# Tuning an antibody Fv against a PqqD family protein

The target was an HPr-rel-A system PqqD family protein from Pseudomonadota. Its modelled site combined a helical face with neighbouring loops, where acidic side chains lay among hydrophobic ones.

Target sequence: MALPRFSALPASALKRVSLGGLEAIYHVPSGITHLLAEPVPDLLDALAQLPPGESVTPAQVLALVAERFDIVGDEPGEAPEAVVAERLAELGALGLVVIARDA

Starting Fv: VH: QVQLVESGGGSVQPGRSLRLSCEASGFDFEYSLMHWVRQPPGKGLEWVSSITPSGAETAYADSVKGRFTISRDNARNSLYLQMNSLRLEDTAFYYCAKLERQIISGPYSNDYWGQGTLVTVSS VL: QSVLTQPPSASGTPGQRVTISCSGSSSNIGSEDVYWYQQLPGTAPKLLIYRNDERPSGVPDRFSGSRSGTSASLAISGLRSEDEADYYCAAYDRSDFLKVVFGTGTKVTVL

Here is the predicted structure of the unmutated complex.
């Protein structure tokens, strides 16, 4: 089974405002504002740096973020790739990233 | 169980070279920024060098710039410090460390230190 | 190379409160989070406080940190004999994300 891949929404689809430890993220198509904590802003930034339409695995996103910051989970020894994968899936469920799946 | 194990310390004369190694286990070394920190006996901590997970970027304290080279081998979970043109003031315990770099609070620290390896530079 | 300035020593009797100052600059403490380390005799440093005032699991709540401007402070309340150690502040530097600056160190003595 192929792992899911993720890509950024178009830049015009989101409006983002930092509130310190949280970020307000307005999803233009739905009109919904989300309040999301770190590491969500960094995950969105990583995807936004990719060429338009390029999709990547959670491991590829982790490699981009890890150059600057640690990613840790709620449990000791939780793999950082798994943490990133879970956060990306949550963002996909909210419509804040695009999920590509193999049929 | 996290471990960082330094090796390669010893006694040398000024102007000689040493290579320190650090073997890591129990954490995702390939995704970790890594550091060398030294401590002269009876004195304080001094940052020496850092390297990104990919190895693409490195940084050095002014006191060692041009003489020391940090490197890593992610396939072997190993961190290295090549120390050339050693001076008396380089005498110290050298720690391999993964320093805390989270952007949010987490329930567990990922700050890890080895036991250190002693480098003595004396004539 | 910049350095964070700490008092060389601090002391108290059991049960007292001891504070340790840490003075930096706009490029480190003024811009970046502060970390505190405890170093017991003959051991490697252990992270005590991160992100100015957060405690890792296993660190007692009698240790607390704060940051204001270009300075930081570590407080030890209810001082115990096992707190006798060297304490270092540390910070990253905004000029180079890989650069780390340690404090000069403070020896805490329990009288």

All structures and binding outcomes here were computed rather than measured. Numbering is sequential along each chain and follows no antibody scheme. Each variant was made from the best design so far, and only improvements were carried forward.

## Heavy-chain S54P

Heavy-chain S54, in CDR-H2, hydrogen-bonded to target E67 through both backbone and side chain. Under S54P, predicted binding was far worse. The complex could not be modelled reliably. Proline has neither an amide hydrogen nor a hydroxyl, so it probably dismantled this grip on the carboxylate.

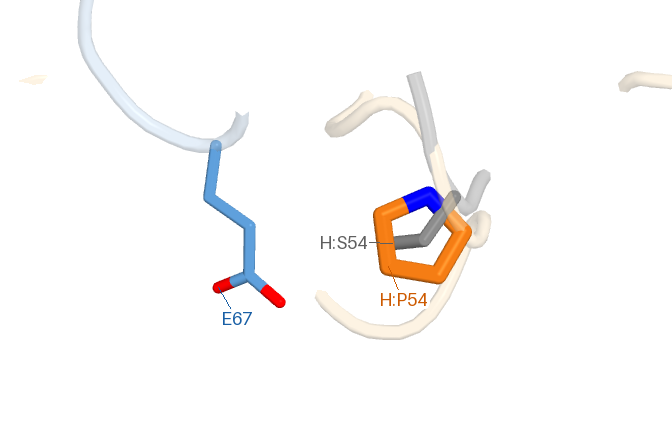
Heavy-chain S54P beside target E67, with the old side chain gray, the new one orange and the target blue. The close-ups each come from a single predicted structure, whose polar contacts are dashed; some don't hold up in repeat predictions, and the text doesn't count them.

## Heavy-chain L99G

Heavy-chain L99, in CDR-H3, only grazed target D70. With L99G introduced, predicted affinity fell. Glycine made the same marginal contact, and an unfavorable approach of heavy-chain E100 to that aspartate actually disappeared. The contacts did not explain the loss; leucine may have supported the loop internally.

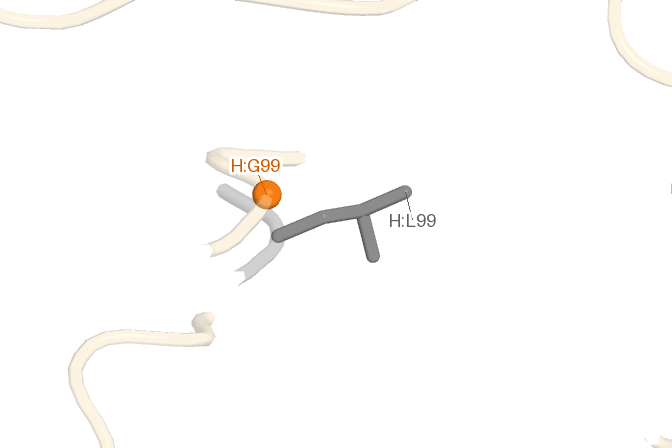
Heavy-chain L99G, with no target residue near enough to draw.

## Heavy-chain Q102R

Heavy-chain Q102, in CDR-H3, rested against target V72. Between the best design so far and the Q102R variant, the better predicted binder was the variant, and the change was kept. Arginine still lay against V72, while heavy-chain Y31 gained target A63 and heavy-chain I104 gained target P39. Positive charge may have suited this acidic neighbourhood, although no new salt bridge appeared.

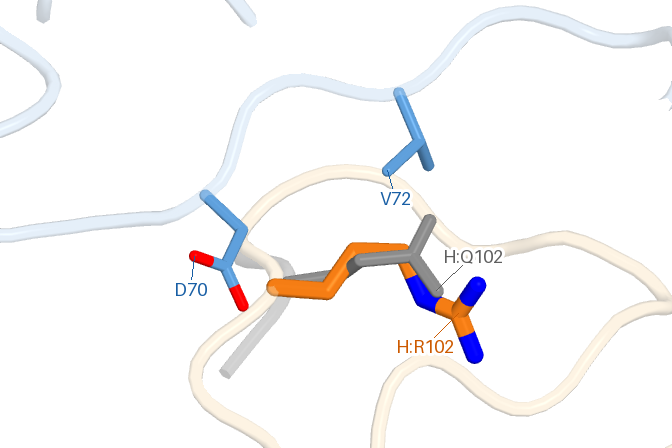
Heavy-chain Q102R with target D70 and V72.

## Heavy-chain S105G

Heavy-chain S105, in CDR-H3, had no consistent contact with the target. With S105G in place, the Fv was predicted to bind better, and this change was also kept. Glycine brushed target V72, and heavy-chain I104 gained contact with target I71. Extra backbone freedom plausibly let that neighbour settle in.

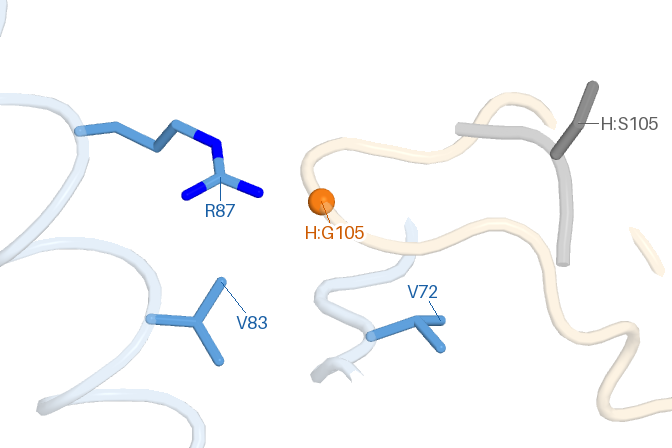
Heavy-chain S105G near target V72, V83 and R87, with the old binder superposed on the new pose.

## Heavy-chain I104P

Heavy-chain I104 now lay against target P39 and I71 and made a backbone hydrogen bond with V72. Under I104P, predicted binding was essentially unaffected. Proline touched target E38 instead, while heavy-chain I103 gained E38 contact and took over the bond to V72. That exchange may have balanced the losses.

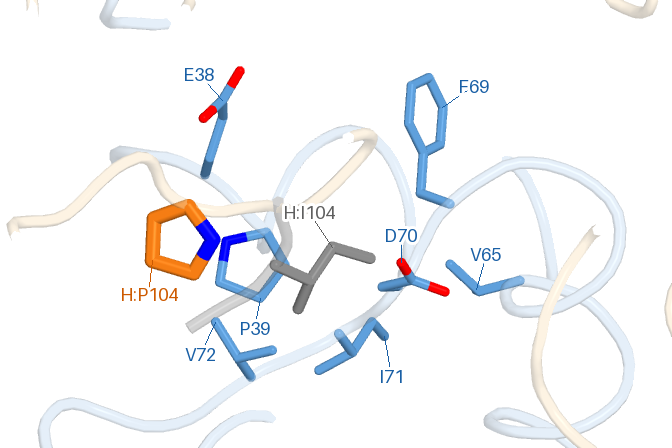
Heavy-chain I104P among target residues including E38, P39, I71 and V72.

## Heavy-chain P53V

Heavy-chain P53, in CDR-H2, sat against A66 and E67 on the target helix. With P53V introduced, computed affinity fell sharply. Valine touched the same residues and contacts were even added elsewhere, so lost contacts offered no explanation. Proline's ring may have been holding the loop in shape.

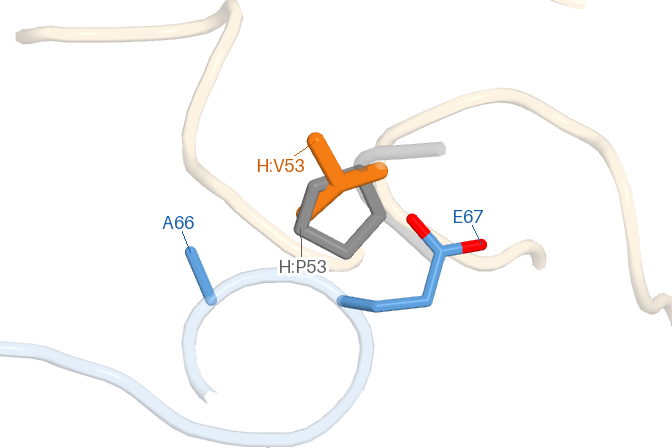
Heavy-chain P53V with target A66 and E67.

## Heavy-chain R101E

Heavy-chain R101, in CDR-H3, leaned on target F69. Compared with the R101E variant, the best design so far was much the better predicted binder. The variant adopted a different pose, with glutamate against target L35. Reversing the charge so near target D70 probably disfavored the original arrangement.

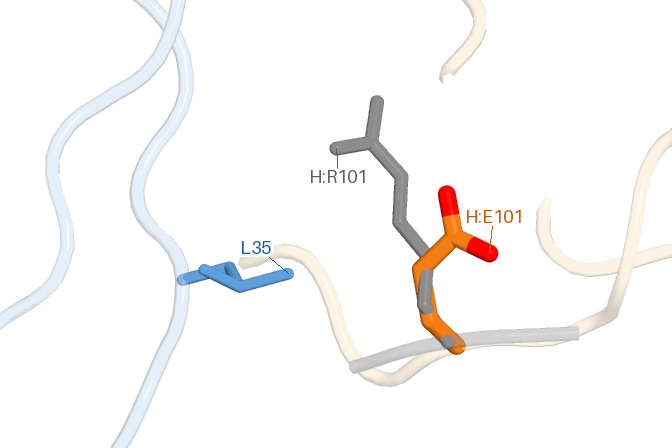
Heavy-chain R101E with target L35, the old binder overlaid on the new pose.

## Heavy-chain E57L

Heavy-chain E57, in CDR-H2, formed a salt bridge with target R68. With E57L in place, the Fv was expected to bind about as well. Leucine made no lasting contact, while heavy-chain T52 gained packing against target E67. The bridge apparently contributed little on balance, as is common for surface ion pairs.

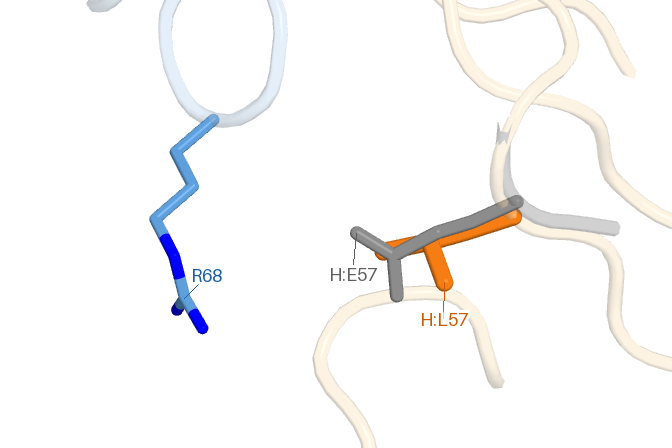
Heavy-chain E57L with target R68.

## Heavy-chain P53N

This change put a polar side chain where heavy-chain P53 met target A66 and E67. Under P53N, modelled binding was far worse. Asparagine kept those contacts, but heavy-chain S54 lost its backbone hydrogen bond to E67. That polar and hydrophobic replacements both fared badly pointed to proline's backbone constraint.

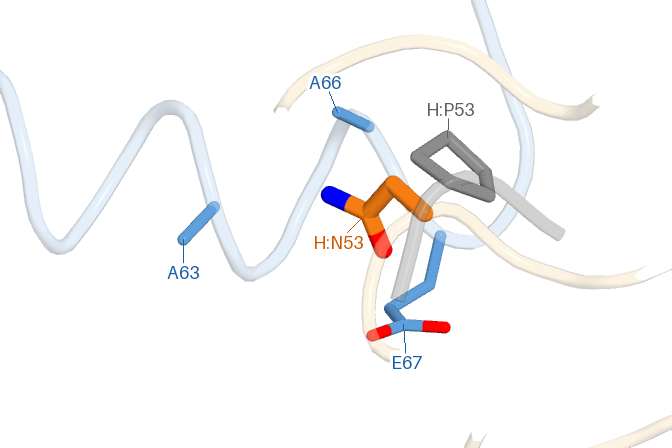
Heavy-chain P53N with target A63, A66 and E67.

## Heavy-chain I104V

Here heavy-chain I104, lying against target P39 and I71, was shortened by one carbon. With I104V introduced, predicted affinity held steady. Valine preserved that packing and the backbone bond with target V72, suggesting that the extra carbon was dispensable.

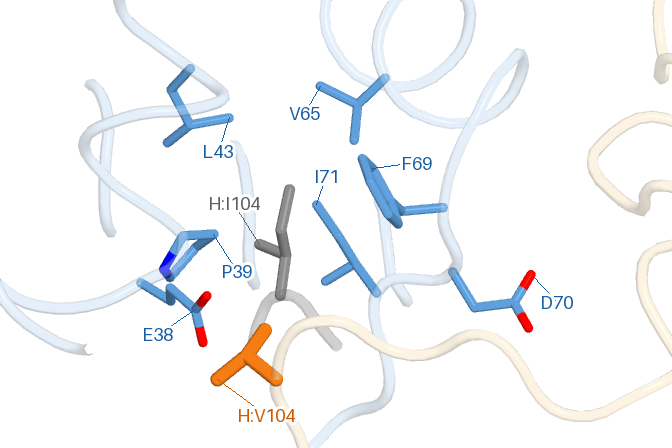
Heavy-chain I104V among target residues including E38, P39 and I71.

## Heavy-chain I104P and P107G

Heavy-chain I104 still touched target P39, I71 and V72, whereas heavy-chain P107, further along CDR-H3, by now had no stable contact. Of the best design so far and the variant with I104P and P107G, the variant was the better predicted binder, and both changes were kept.

The new proline met target E38 and V72, while the glycine found no steady partner. Since I104P alone had been neutral, P107G evidently helped in its company, perhaps by relaxing the loop around the new proline. P107G was not tried alone.

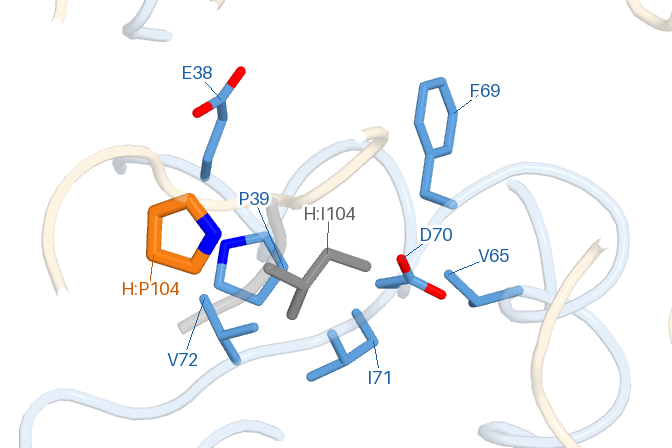
Heavy-chain I104P in the paired variant, near target residues including E38, P39 and V72.

## Heavy-chain Y31F

Heavy-chain Y31, in CDR-H1, covered L62, A63 and A66 on the target helix. With Y31F in place, the Fv was predicted to bind less well. Phenylalanine retained L62 and A66 but lost A63, and heavy-chain E100 again approached the like-charged target D70. The hydroxyl may have helped seat the ring, although it showed no hydrogen bond to the target.

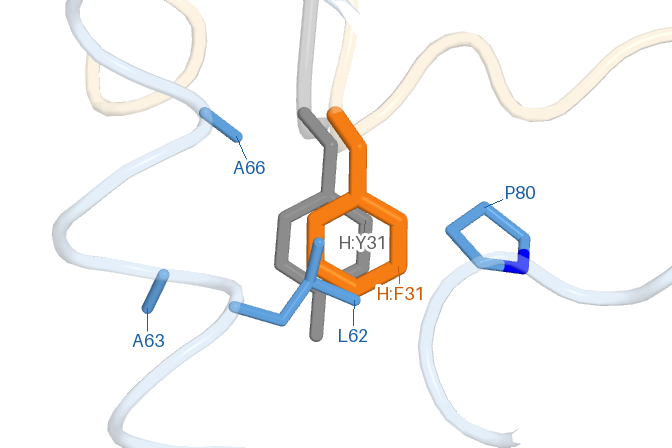
Heavy-chain Y31F with target L62, A63, A66 and P80.

## Heavy-chain S54N

Heavy-chain S54 still held target E67 through its hydroxyl and backbone. Under S54N, computed binding was worse. Asparagine kept the backbone bond, but its side chain merely rested against the glutamate. Serine's short reach probably suited the hydrogen-bond geometry better.

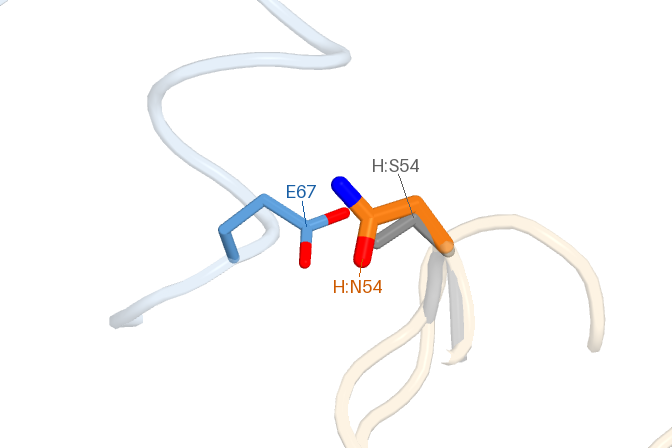
Heavy-chain S54N with target E67.

## Light-chain R51T

Light-chain R51, in CDR-L2, formed a salt bridge with target E38. With R51T introduced, predicted affinity dropped. Threonine, short and neutral, made no persistent contact, and a new contact between heavy-chain I103 and E38 apparently could not replace the charge pair.

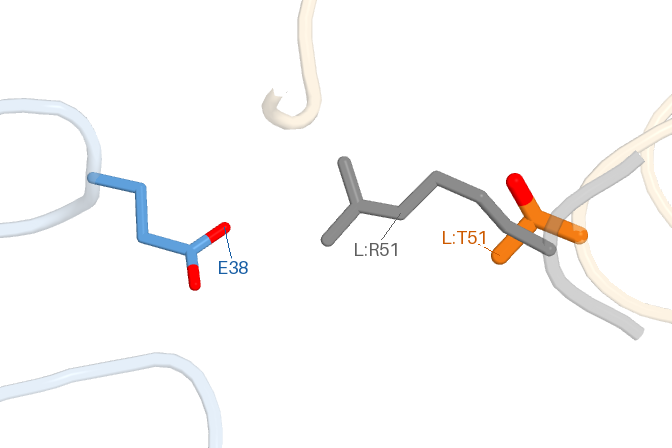
Light-chain R51T with target E38.

## Heavy-chain L33S and I103L

Heavy-chain L33, in CDR-H1, lay against target R68. Heavy-chain I103 nestled among target P39, D42, F69 and I71, with backbone bonds to D70 and V72. Set against the variant with L33S and I103L, the best design so far remained the better predicted binder.

Serine only skimmed target A66 and E67, leucine lost the I71 contact and V72 bond, and heavy-chain R101 came off target F69. Looser packing at either changed position could have been responsible.

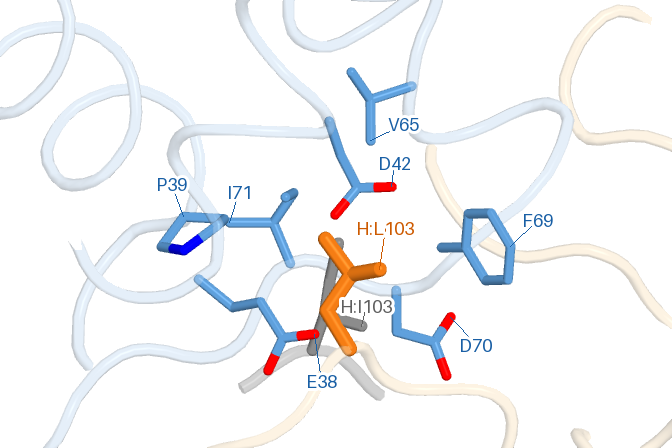
Heavy-chain I103L among target residues including P39, D42, F69 and I71.

## Heavy-chain Y31K and I103V

Heavy-chain Y31 covered target L62, A63 and A66, while heavy-chain I103 filled the patch around target P39 and F69. With Y31K and I103V in place, the Fv was expected to bind more weakly. Lysine made only glancing contact with target A66 and D70, as did valine with E38, D70 and V72. Both positions lost hydrophobic packing, a likely cause, but their effects could not be separated.

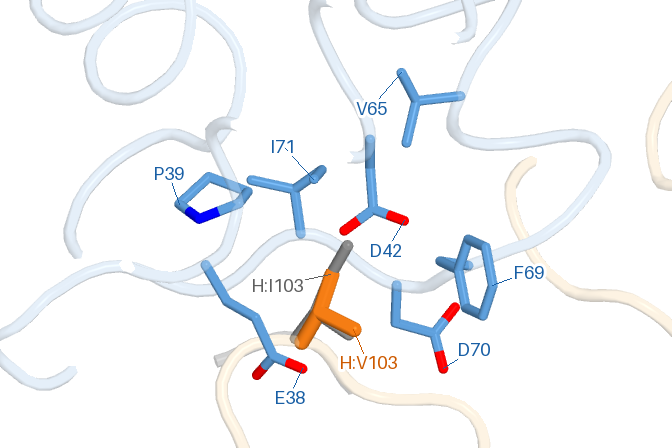
Heavy-chain I103V among target residues including E38, P39, F69 and D70.

## Heavy-chain S54R and G105S

Heavy-chain S54 hydrogen-bonded to target E67, and heavy-chain G105 now lightly touched target E38. Under S54R and G105S, predicted binding was worse. Arginine kept the backbone bond and lay against E67, but made neither a side-chain hydrogen bond nor a salt bridge. The restored serine still only grazed E38. Losing the hydroxyl at 54 and undoing the earlier glycine change could each have contributed.

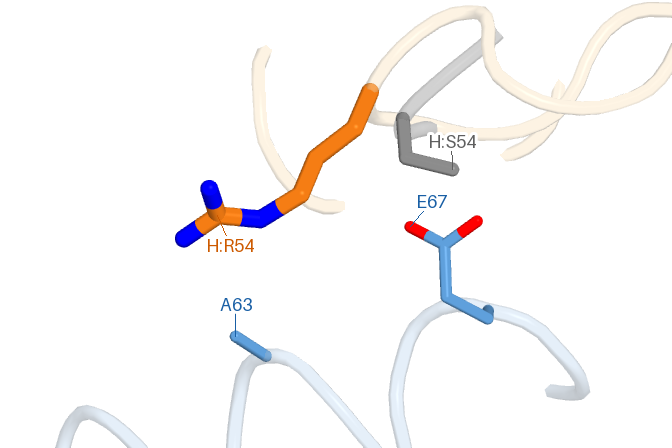
Heavy-chain S54R with target A63 and E67.

## The final design and what the target wants

The best design overall carried heavy-chain Q102R, I104P, S105G and P107G, all in CDR-H3. It was predicted to bind far better than the starting Fv, with a confidently modelled interface.

Final Fv: VH: QVQLVESGGGSVQPGRSLRLSCEASGFDFEYSLMHWVRQPPGKGLEWVSSITPSGAETAYADSVKGRFTISRDNARNSLYLQMNSLRLEDTAFYYCAKLERRIPGGGYSNDYWGQGTLVTVSS VL: QSVLTQPPSASGTPGQRVTISCSGSSSNIGSEDVYWYQQLPGTAPKLLIYRNDERPSGVPDRFSGSRSGTSASLAISGLRSEDEADYYCAAYDRSDFLKVVFGTGTKVTVL

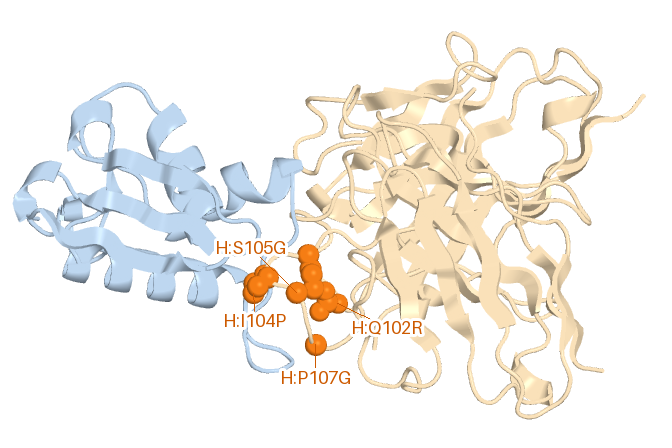
The final complex, with the target pale blue, the binder pale orange and side chains that differ from the start as orange spheres.

The predictions favored a CDR-H3 that paired its backbone with target D70 and V72 and seated heavy-chain I103 among target P39, D42, F69 and I71. They preferred arginine at heavy-chain 101 and 102, leucine at 99, glycine at 105, and glycine at 107 alongside proline at 104. The target's acidic loop residues were met by positive partners: heavy-chain K98 for D70 and light-chain R51 for E38.

Along the target helix, the predictions favored tyrosine at heavy-chain 31, proline at 53 and serine at 54 to hold target E67. Heavy-chain 57 and 104 tolerated the replacements tried. The changes most worth avoiding were replacing heavy-chain P53, putting proline at 54 and making 101 acidic.